Minibinder mutations against a Frondihabitans DUF559 protein

A tryptophan on the N-terminal loop stands out at one edge of the binding site on the target, a DUF559 domain-containing protein from Frondihabitans sp. PAMC 28766. Beside it, helices and loops form a largely hydrophobic surface, which the 64-residue starting binder meets with its first and third helices. Every structure and outcome described here is computed rather than measured.

Target sequence: MLRWHDTETAVAVVDTALTTGLIDEAGVRALCQGPSTSLASDLARCAAGAQSGVESIARQRLERIGLAVRRQPEVPGVGHVDLGITGTMIYVEVDGYEFHKSPEQFAEDRRRDAEARSRGFVPLRFTAVQVRDDWPWVERMILDSVSKYGRSDIRGR

Starting binder: SLKEAVKNQLRQTYERTKEMTKDPEVVRRAKAMVDAIIETVDDADEMLYQLIRLLQTFIPIIQQ

Predicted starting complex, target first:
């Protein structure tokens, strides 16, 4: 039964499995060493660090357009964030599919964003629905931020 | 070969599932799925596809 026509989704599953420990990097490498298939070659790009399939999809799409992405980087005063754009102070958070946030959760997100901005970071926050259903807009917002902030030396201002 | 690599990974993923859960029904289900895939799937690409489906099934169970 052929249900996986989208290798992006398959890579997202393997990324998440690496993060949970159901498979390790040696296991993924073994799957890539035989005769090449399109799926096996895409698996070579898998790595741990994605907390959800949507985070993995966002990472894959950003890498496809030429951005280097760090997974789960530590941001002082904030903690770990989902995706960092390498060489910049920009990071991307993808909210899950869960129900609407409580007022307390919303306030904490705003506190974390303010803390990051005071340290020169550029937090970009998107919902899983936006990543899934409106990627061209999400991509444009990220690329616009990279264009505007990605080459400035925030630390040396 | 790819088929043998996938079989080895299926067995390893079963062993990791056993390490990661206290629920014996999860362990039995994982073994049943792994055994069925190894015993009934001849095509290496289909077996890899079934491995990925198995991973997708057990990720939320392990993440609880």

Each variant is made from the template, meaning the best design so far. All mutations are in the binder.

Variant 1. Y49S+Q50L changes two neighbors on helix 3: Y49 lies against target R3 and W4, while Q50 has no lasting contact. The result is a large predicted loss, and the binder cannot be placed reliably. Removing the aromatic ring beside target W4 is a plausible cause, though Q50L may contribute.

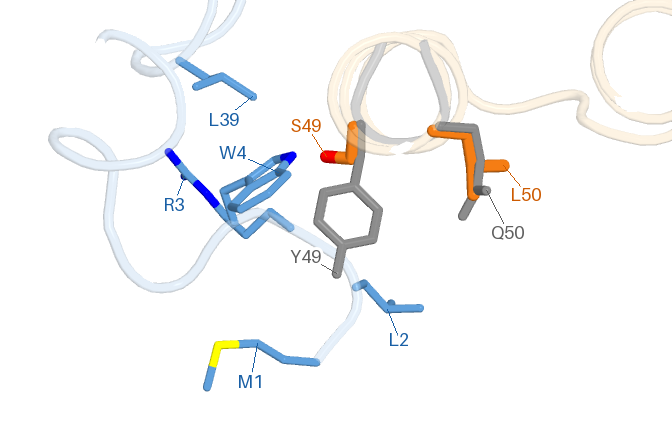
Y49S+Q50L, with old side chains in gray, new ones in orange, and target M1, L2, R3, W4 and L39 in blue. Dashes in these pictures mark polar contacts in a single prediction; the text follows the consensus of the predictions, so the two can differ.

Variant 2. I52P+I62V alters I52, which nestles among target W4, A10, V13, V14 and L39, and I62, which rests on target L22. The pair is expected to hurt badly, and no dependable binding mode emerges. Proline probably both disrupts helix 3 and leaves a hydrophobic hollow underfilled.

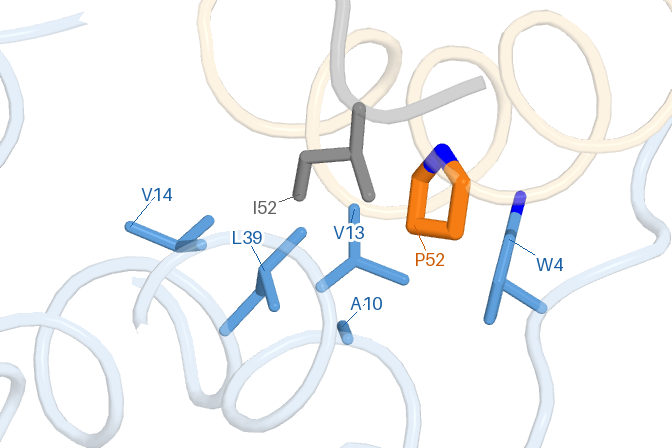
I52P laid onto the template's pose, with target W4, A10, V13, V14 and L39.

Variant 3. L2A+Q9W acts on helix 1, where binder L2 grazes target L31 and Q9 leans on target I23. This is a much poorer predicted binder, with an uncertain position on the target. Tryptophan may be too bulky for the space that glutamine occupies.

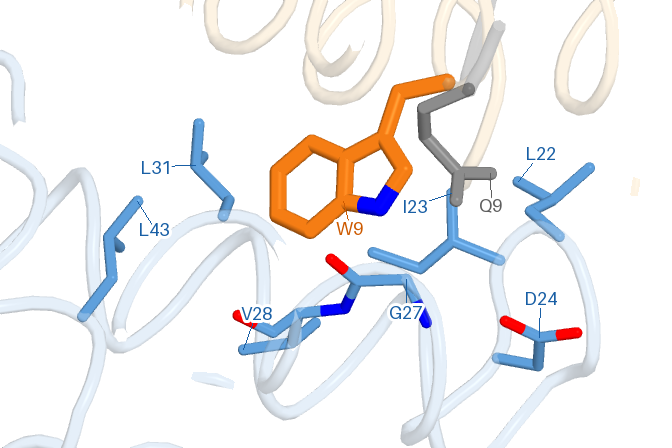
Q9W with target L22, I23, D24, G27 and L31.

Variant 4. L51V+I52D replaces the leucine against target L31 and the isoleucine in the hollow by target W4, A10, V13 and V14. It is predicted to diminish binding sharply. No convincing complex forms, likely because burying a charged aspartate among nonpolar side chains is costly.

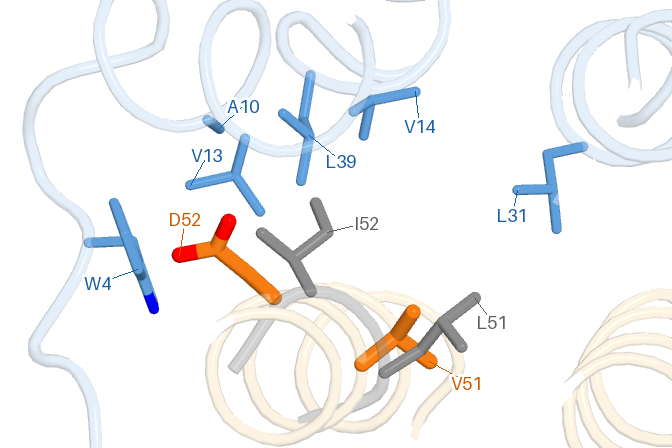
L51V+I52D laid onto the template's pose, with target W4, A10, V13, V14, L31 and L39.

Variant 5. A5F+T13L affects A5, which brushes target A30 and L31, and T13, which touches target L22 and hydrogen-bonds to its backbone. The predicted loss is large and the binding mode unresolved. Crowding by phenylalanine or a poor fit of leucine could be responsible.

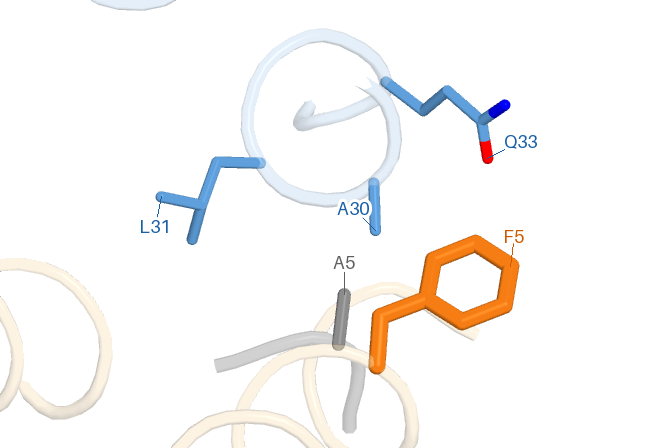
A5F with target A30, L31 and Q33.

Variant 6. V6L+L51G changes two residues that meet target L31 from different helices. It is expected to hurt severely, and the binder finds no settled placement. Glycine removes a hydrophobic side chain and tends to loosen a helix, which a larger residue at position 6 presumably cannot offset.

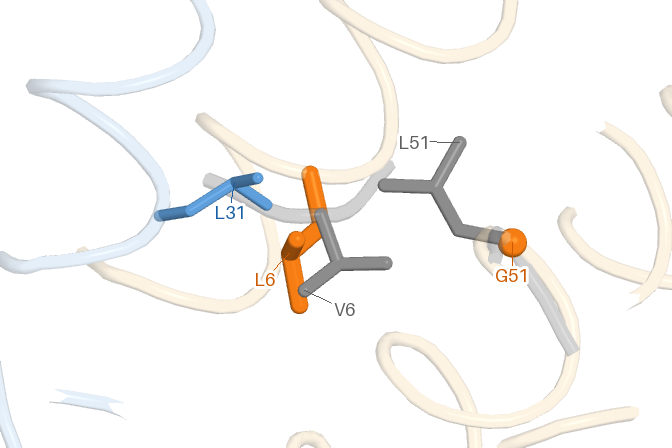
V6L+L51G with target L31.

Variant 7. Y49I+I52S replaces both the tyrosine against target R3 and W4 and the isoleucine in the adjoining hollow. A far poorer predicted binder results, with no trustworthy pose. Small, polar serine seems ill suited to the hollow, and isoleucine lacks tyrosine's reach.

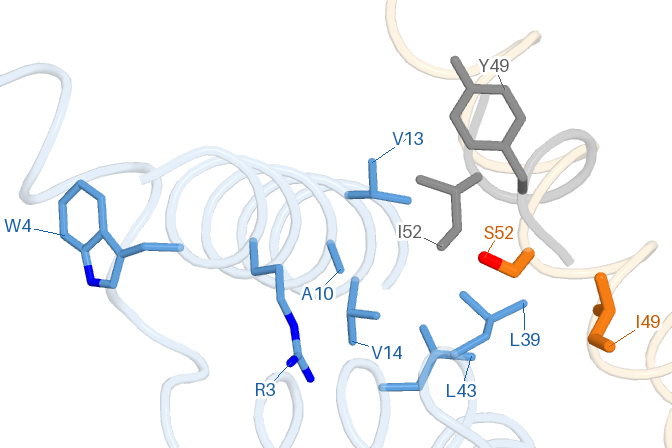
Y49I+I52S with target R3, W4, A10, V13, V14 and L39.

Variant 8. R16N+Y49R replaces R16, which touches target L22, hydrogen-bonds to the G21 backbone and forms a salt bridge with D24, along with the tyrosine on target R3 and W4. Predicted binding is about unchanged, so the template stays. N16 gives up the salt bridge but bonds to the backbones of both target G21 and L22, while R49 only skims target L2 and L39. Binder L2 gains target A40, and L51 loses target L31. A gain at one mutated position may cancel a loss at the other, or both may be neutral.

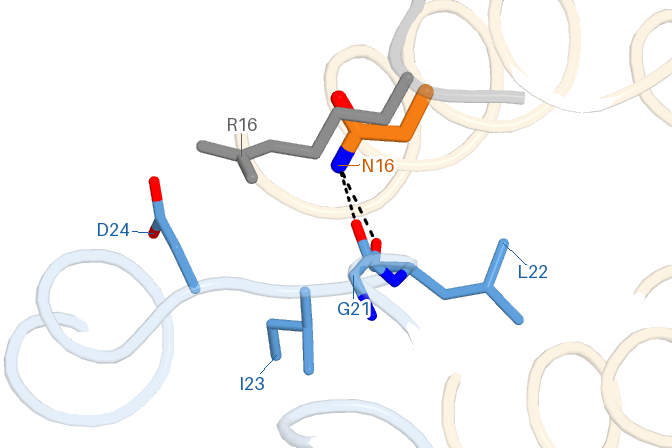
R16N with target G21, L22, I23 and D24.

Variant 9. D45Y+Q56E alters D45, next to target T37, and Q56, which lies on target V13. It is predicted to diminish binding greatly, leaving the complex poorly defined. Either the added bulk early in helix 3 or the new charge beside a valine could explain this.

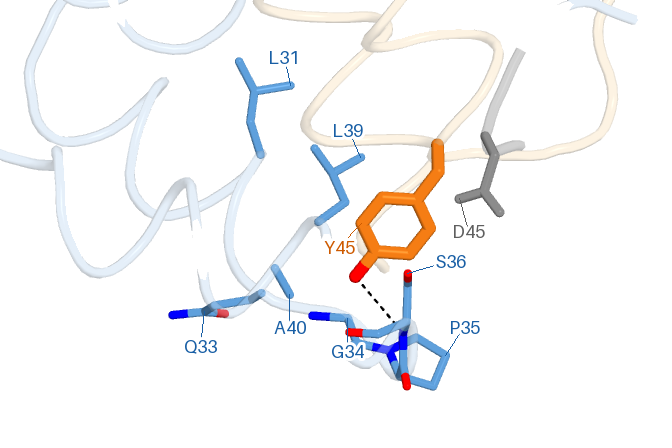
D45Y with target L31, Q33, G34, P35, S36, L39 and A40.

Variant 10. L48K+I59S replaces L48, against target L31, L39 and L43, and I59, against target V13, T16 and A17. The variant is a poorer predicted binder. K48 still lies along target L31 and hydrogen-bonds to the backbones of L31 and Q33, but S59 makes only glancing contacts, and binder V6 loses target L31. The new bonds probably do not repay the lost hydrophobic packing.

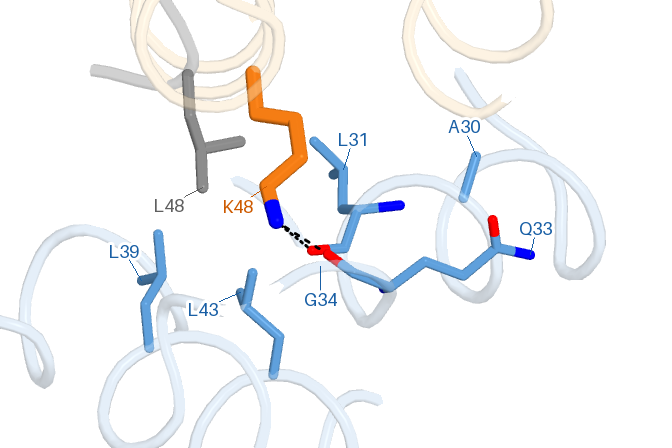
L48K with target A30, L31, Q33, G34, L39 and L43.

Variant 11. L48Y+Q56K again changes the leucine among target L31, L39 and L43, together with the glutamine on target V13. A large predicted loss follows, without a reliable pose. The tyrosine ring may not fit among the leucines, and lysine brings a charge to a nonpolar contact.

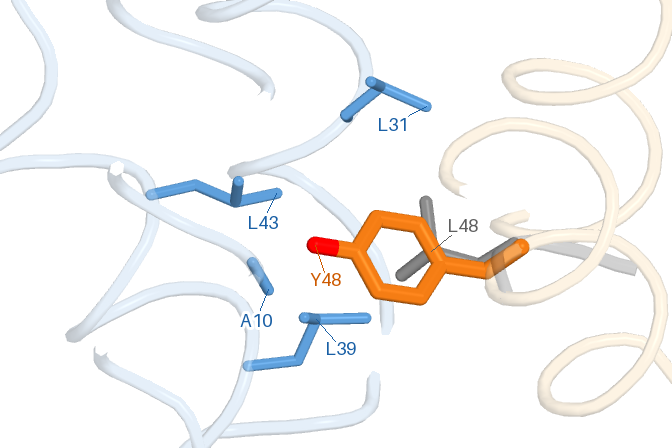
L48Y with target A10, L31, L39 and L43.

Variant 12. R16N+L48I replaces the arginine at target G21, L22 and D24 and the leucine at target L31, L39 and L43. It is predicted to boost binding and becomes the template. N16 again bonds to the backbones of target G21 and L22, whereas I48 only lightly meets target L31 and L39. Binder L55 gains target L22, and I52 loses target L39. The short amide may seat the target loop more closely, but R16N also appears in the neutral variant 8, so it cannot take the credit alone.

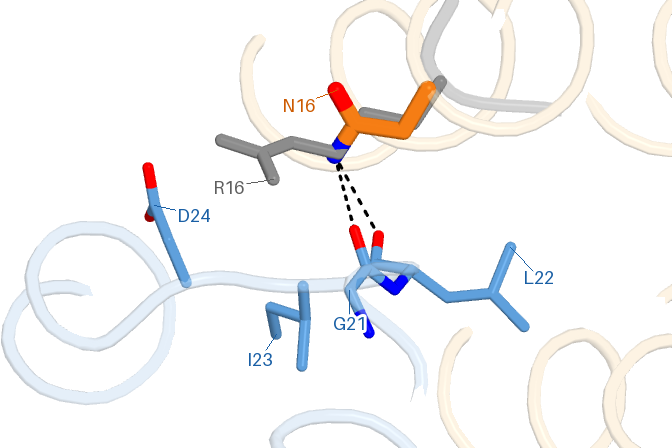
R16N beside target G21, L22, I23 and D24.

Variant 13. V6N+Y49L changes V6, on target L31, and Y49, which in this template sits against target W4 and L39. The pair is expected to hurt greatly, and the binder's placement becomes uncertain. A polar amide facing leucine and a shorter side chain beside tryptophan are both plausible liabilities.

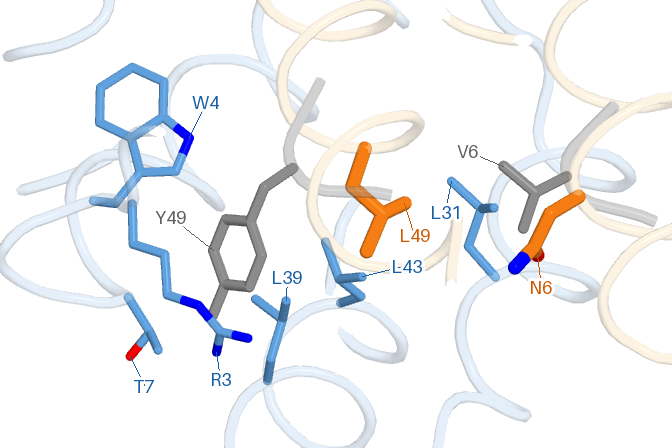
V6N+Y49L laid onto the template's pose, with target R3, W4, L31 and L39.

Variant 14. T13I+A44P replaces the threonine bonded to the target L22 backbone and an alanine with no persistent contact. The outcome is a predicted gain, and both mutations join R16N+L48I in the template. I13 just grazes target L22, and P44 stays off the interface. Binder I48 now rests on target L31, while V6 and Q9 lose target L31 and I23, respectively. These contacts do not readily explain the gain, though proline may steady the start of helix 3, where it is better tolerated than in mid-helix.

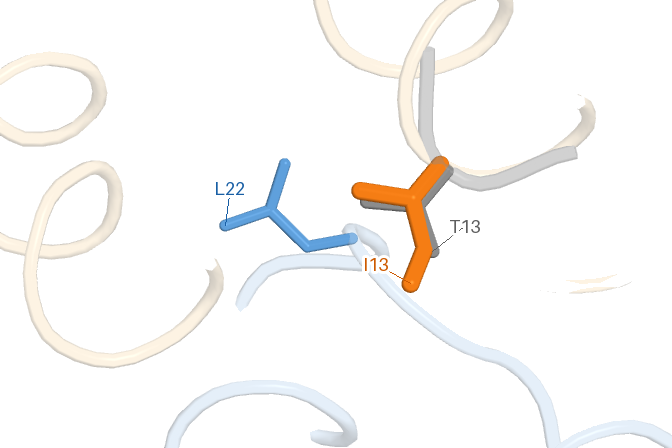
T13I with target L22.

Variant 15. I13V+L55V shortens I13, in light contact with target L22, and L55, which covers target A17, L22 and I23. This is a much poorer predicted binder. V13 of the binder only brushes target L22 and I23, and V55 meets target V13 instead. Contacts with target Q33 and P35 also lapse. Valine at position 55 is probably too short to span the target's helix and loop.

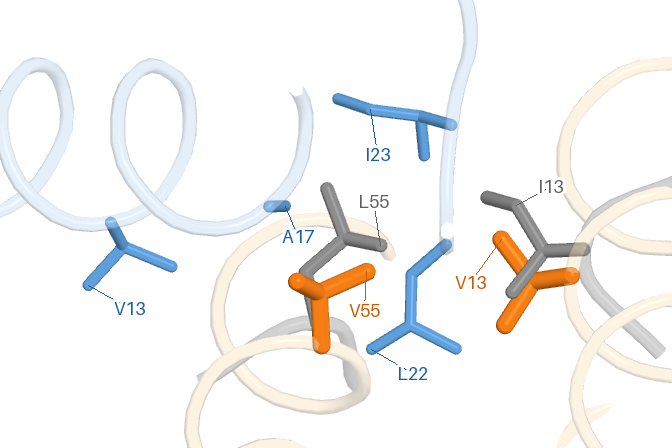
I13V+L55V with target V13, A17, L22 and I23.

Variant 16. I48L+L51M alters two residues resting on target L31, restoring the original leucine at position 48. It is predicted to diminish binding strongly. L48 turns to target L39, A40 and L43, M51 scarcely reaches target L31, and binder A5, V6 and Q9 gather on that leucine instead. Contacts with target Q33 and P35 disappear, suggesting that the binder shifts to a less favorable seat.

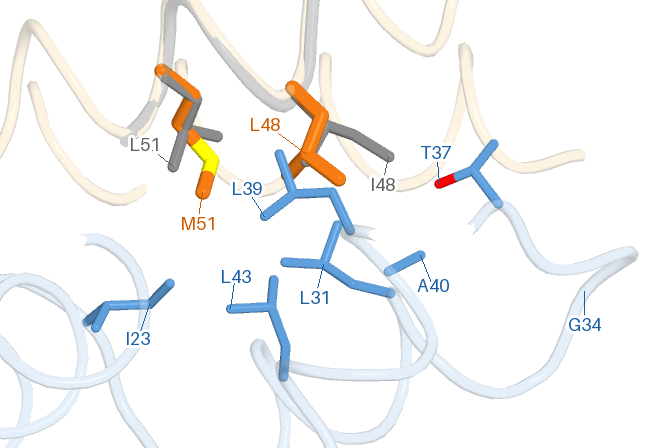
I48L+L51M with target L31, L39, A40 and L43.

Variant 17. Y49L+I62G replaces the tyrosine on target W4 and L39 and the isoleucine on target L22. The predicted loss is large. L49 contacts target L2 instead, and G62 only skims target Y97 and R132. Binder D45 trades target P35 for a hydrogen bond to S36, and L55 loses target I23. Trimming side chains toward both ends of helix 3 may let it slide.

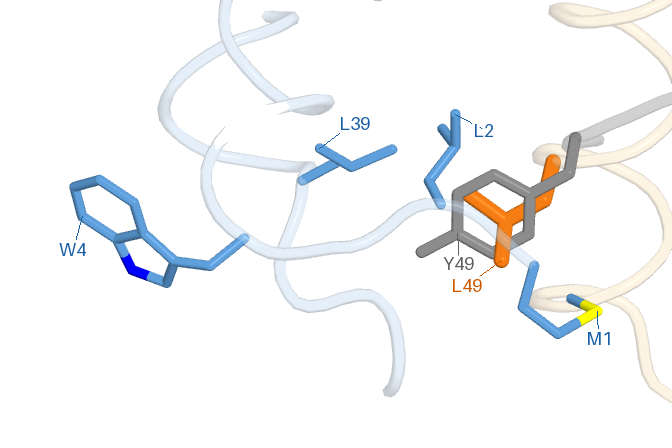
Y49L with target M1, L2, W4 and L39.

Variant 18. N16G+L55F changes the asparagine bonded to target G21 and L22 and the leucine on target A17, L22 and I23. It is expected to hurt badly, with no well-defined complex. Glycine cannot make the side-chain hydrogen bonds, and phenylalanine may overfill leucine's space.

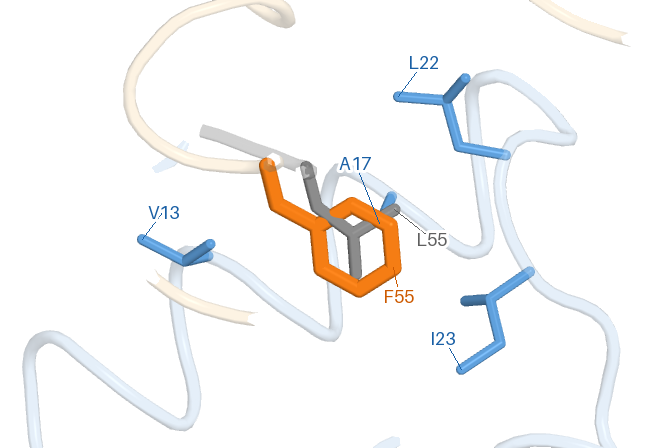
L55F with target V13, A17, L22 and I23.

Variant 19. D45S+L55F changes the same leucine, on target A17, L22 and I23, along with D45, now against target P35. It is a far poorer predicted binder and cannot be placed with confidence. Two large losses sharing L55F point toward the ring's bulk, although neither isolates it.

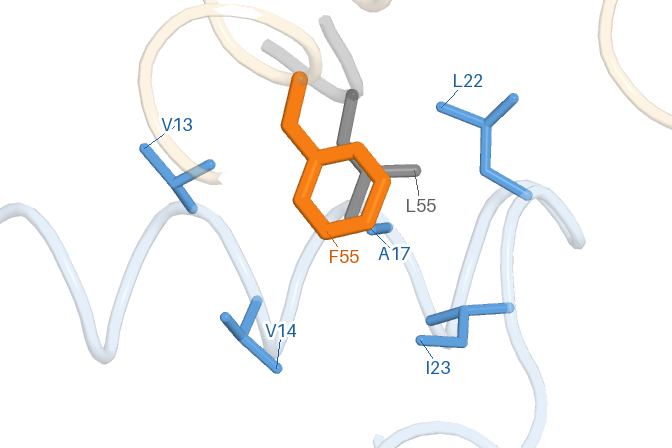
L55F with target V13, V14, A17, L22 and I23.

The best design is variant 14, which carries T13I+R16N+A44P+L48I and is a much better predicted binder than the starting design.

Final binder: SLKEAVKNQLRQIYENTKEMTKDPEVVRRAKAMVDAIIETVDDPDEMIYQLIRLLQTFIPIIQQ

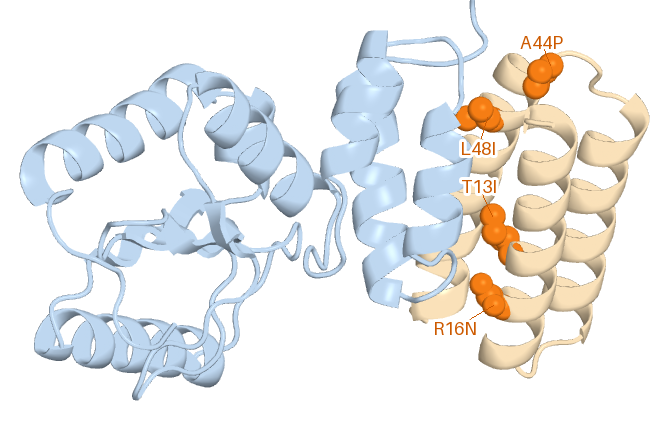
The final complex, with the target in pale blue, the binder in pale orange and side chains that differ from the start as orange spheres.

Because mutations come in pairs, the preferences of single positions are inferences. The predictions favor a hydrophobic face on binder helix 3 with closely matched side-chain sizes. Isoleucine at 52 fills the hollow by target W4, A10, V13 and V14, and leucine at 55 spans target A17, L22 and I23. Binder I48 and L51 hold target L31, I59 covers target V13, T16 and A17, and I62 meets target L22.

At the edges, the predictions favor tyrosine at 49 against target W4, with binder R53 alongside and E46 in a salt bridge to target R3. Arginine, also long, is the only replacement at 49 seen without a predicted loss. On helix 1, asparagine at 16 suits the backbone of target G21 and L22, while the salt bridge to target D24 and the hydrogen bond from position 13 appear dispensable.

The predictions disfavor polar residues at 52 and 59, aromatic bulk at 48 and 55, and shorter side chains at 49, 51, 55 and 62. They accept proline at the start of helix 3, but not in the middle of its binding face.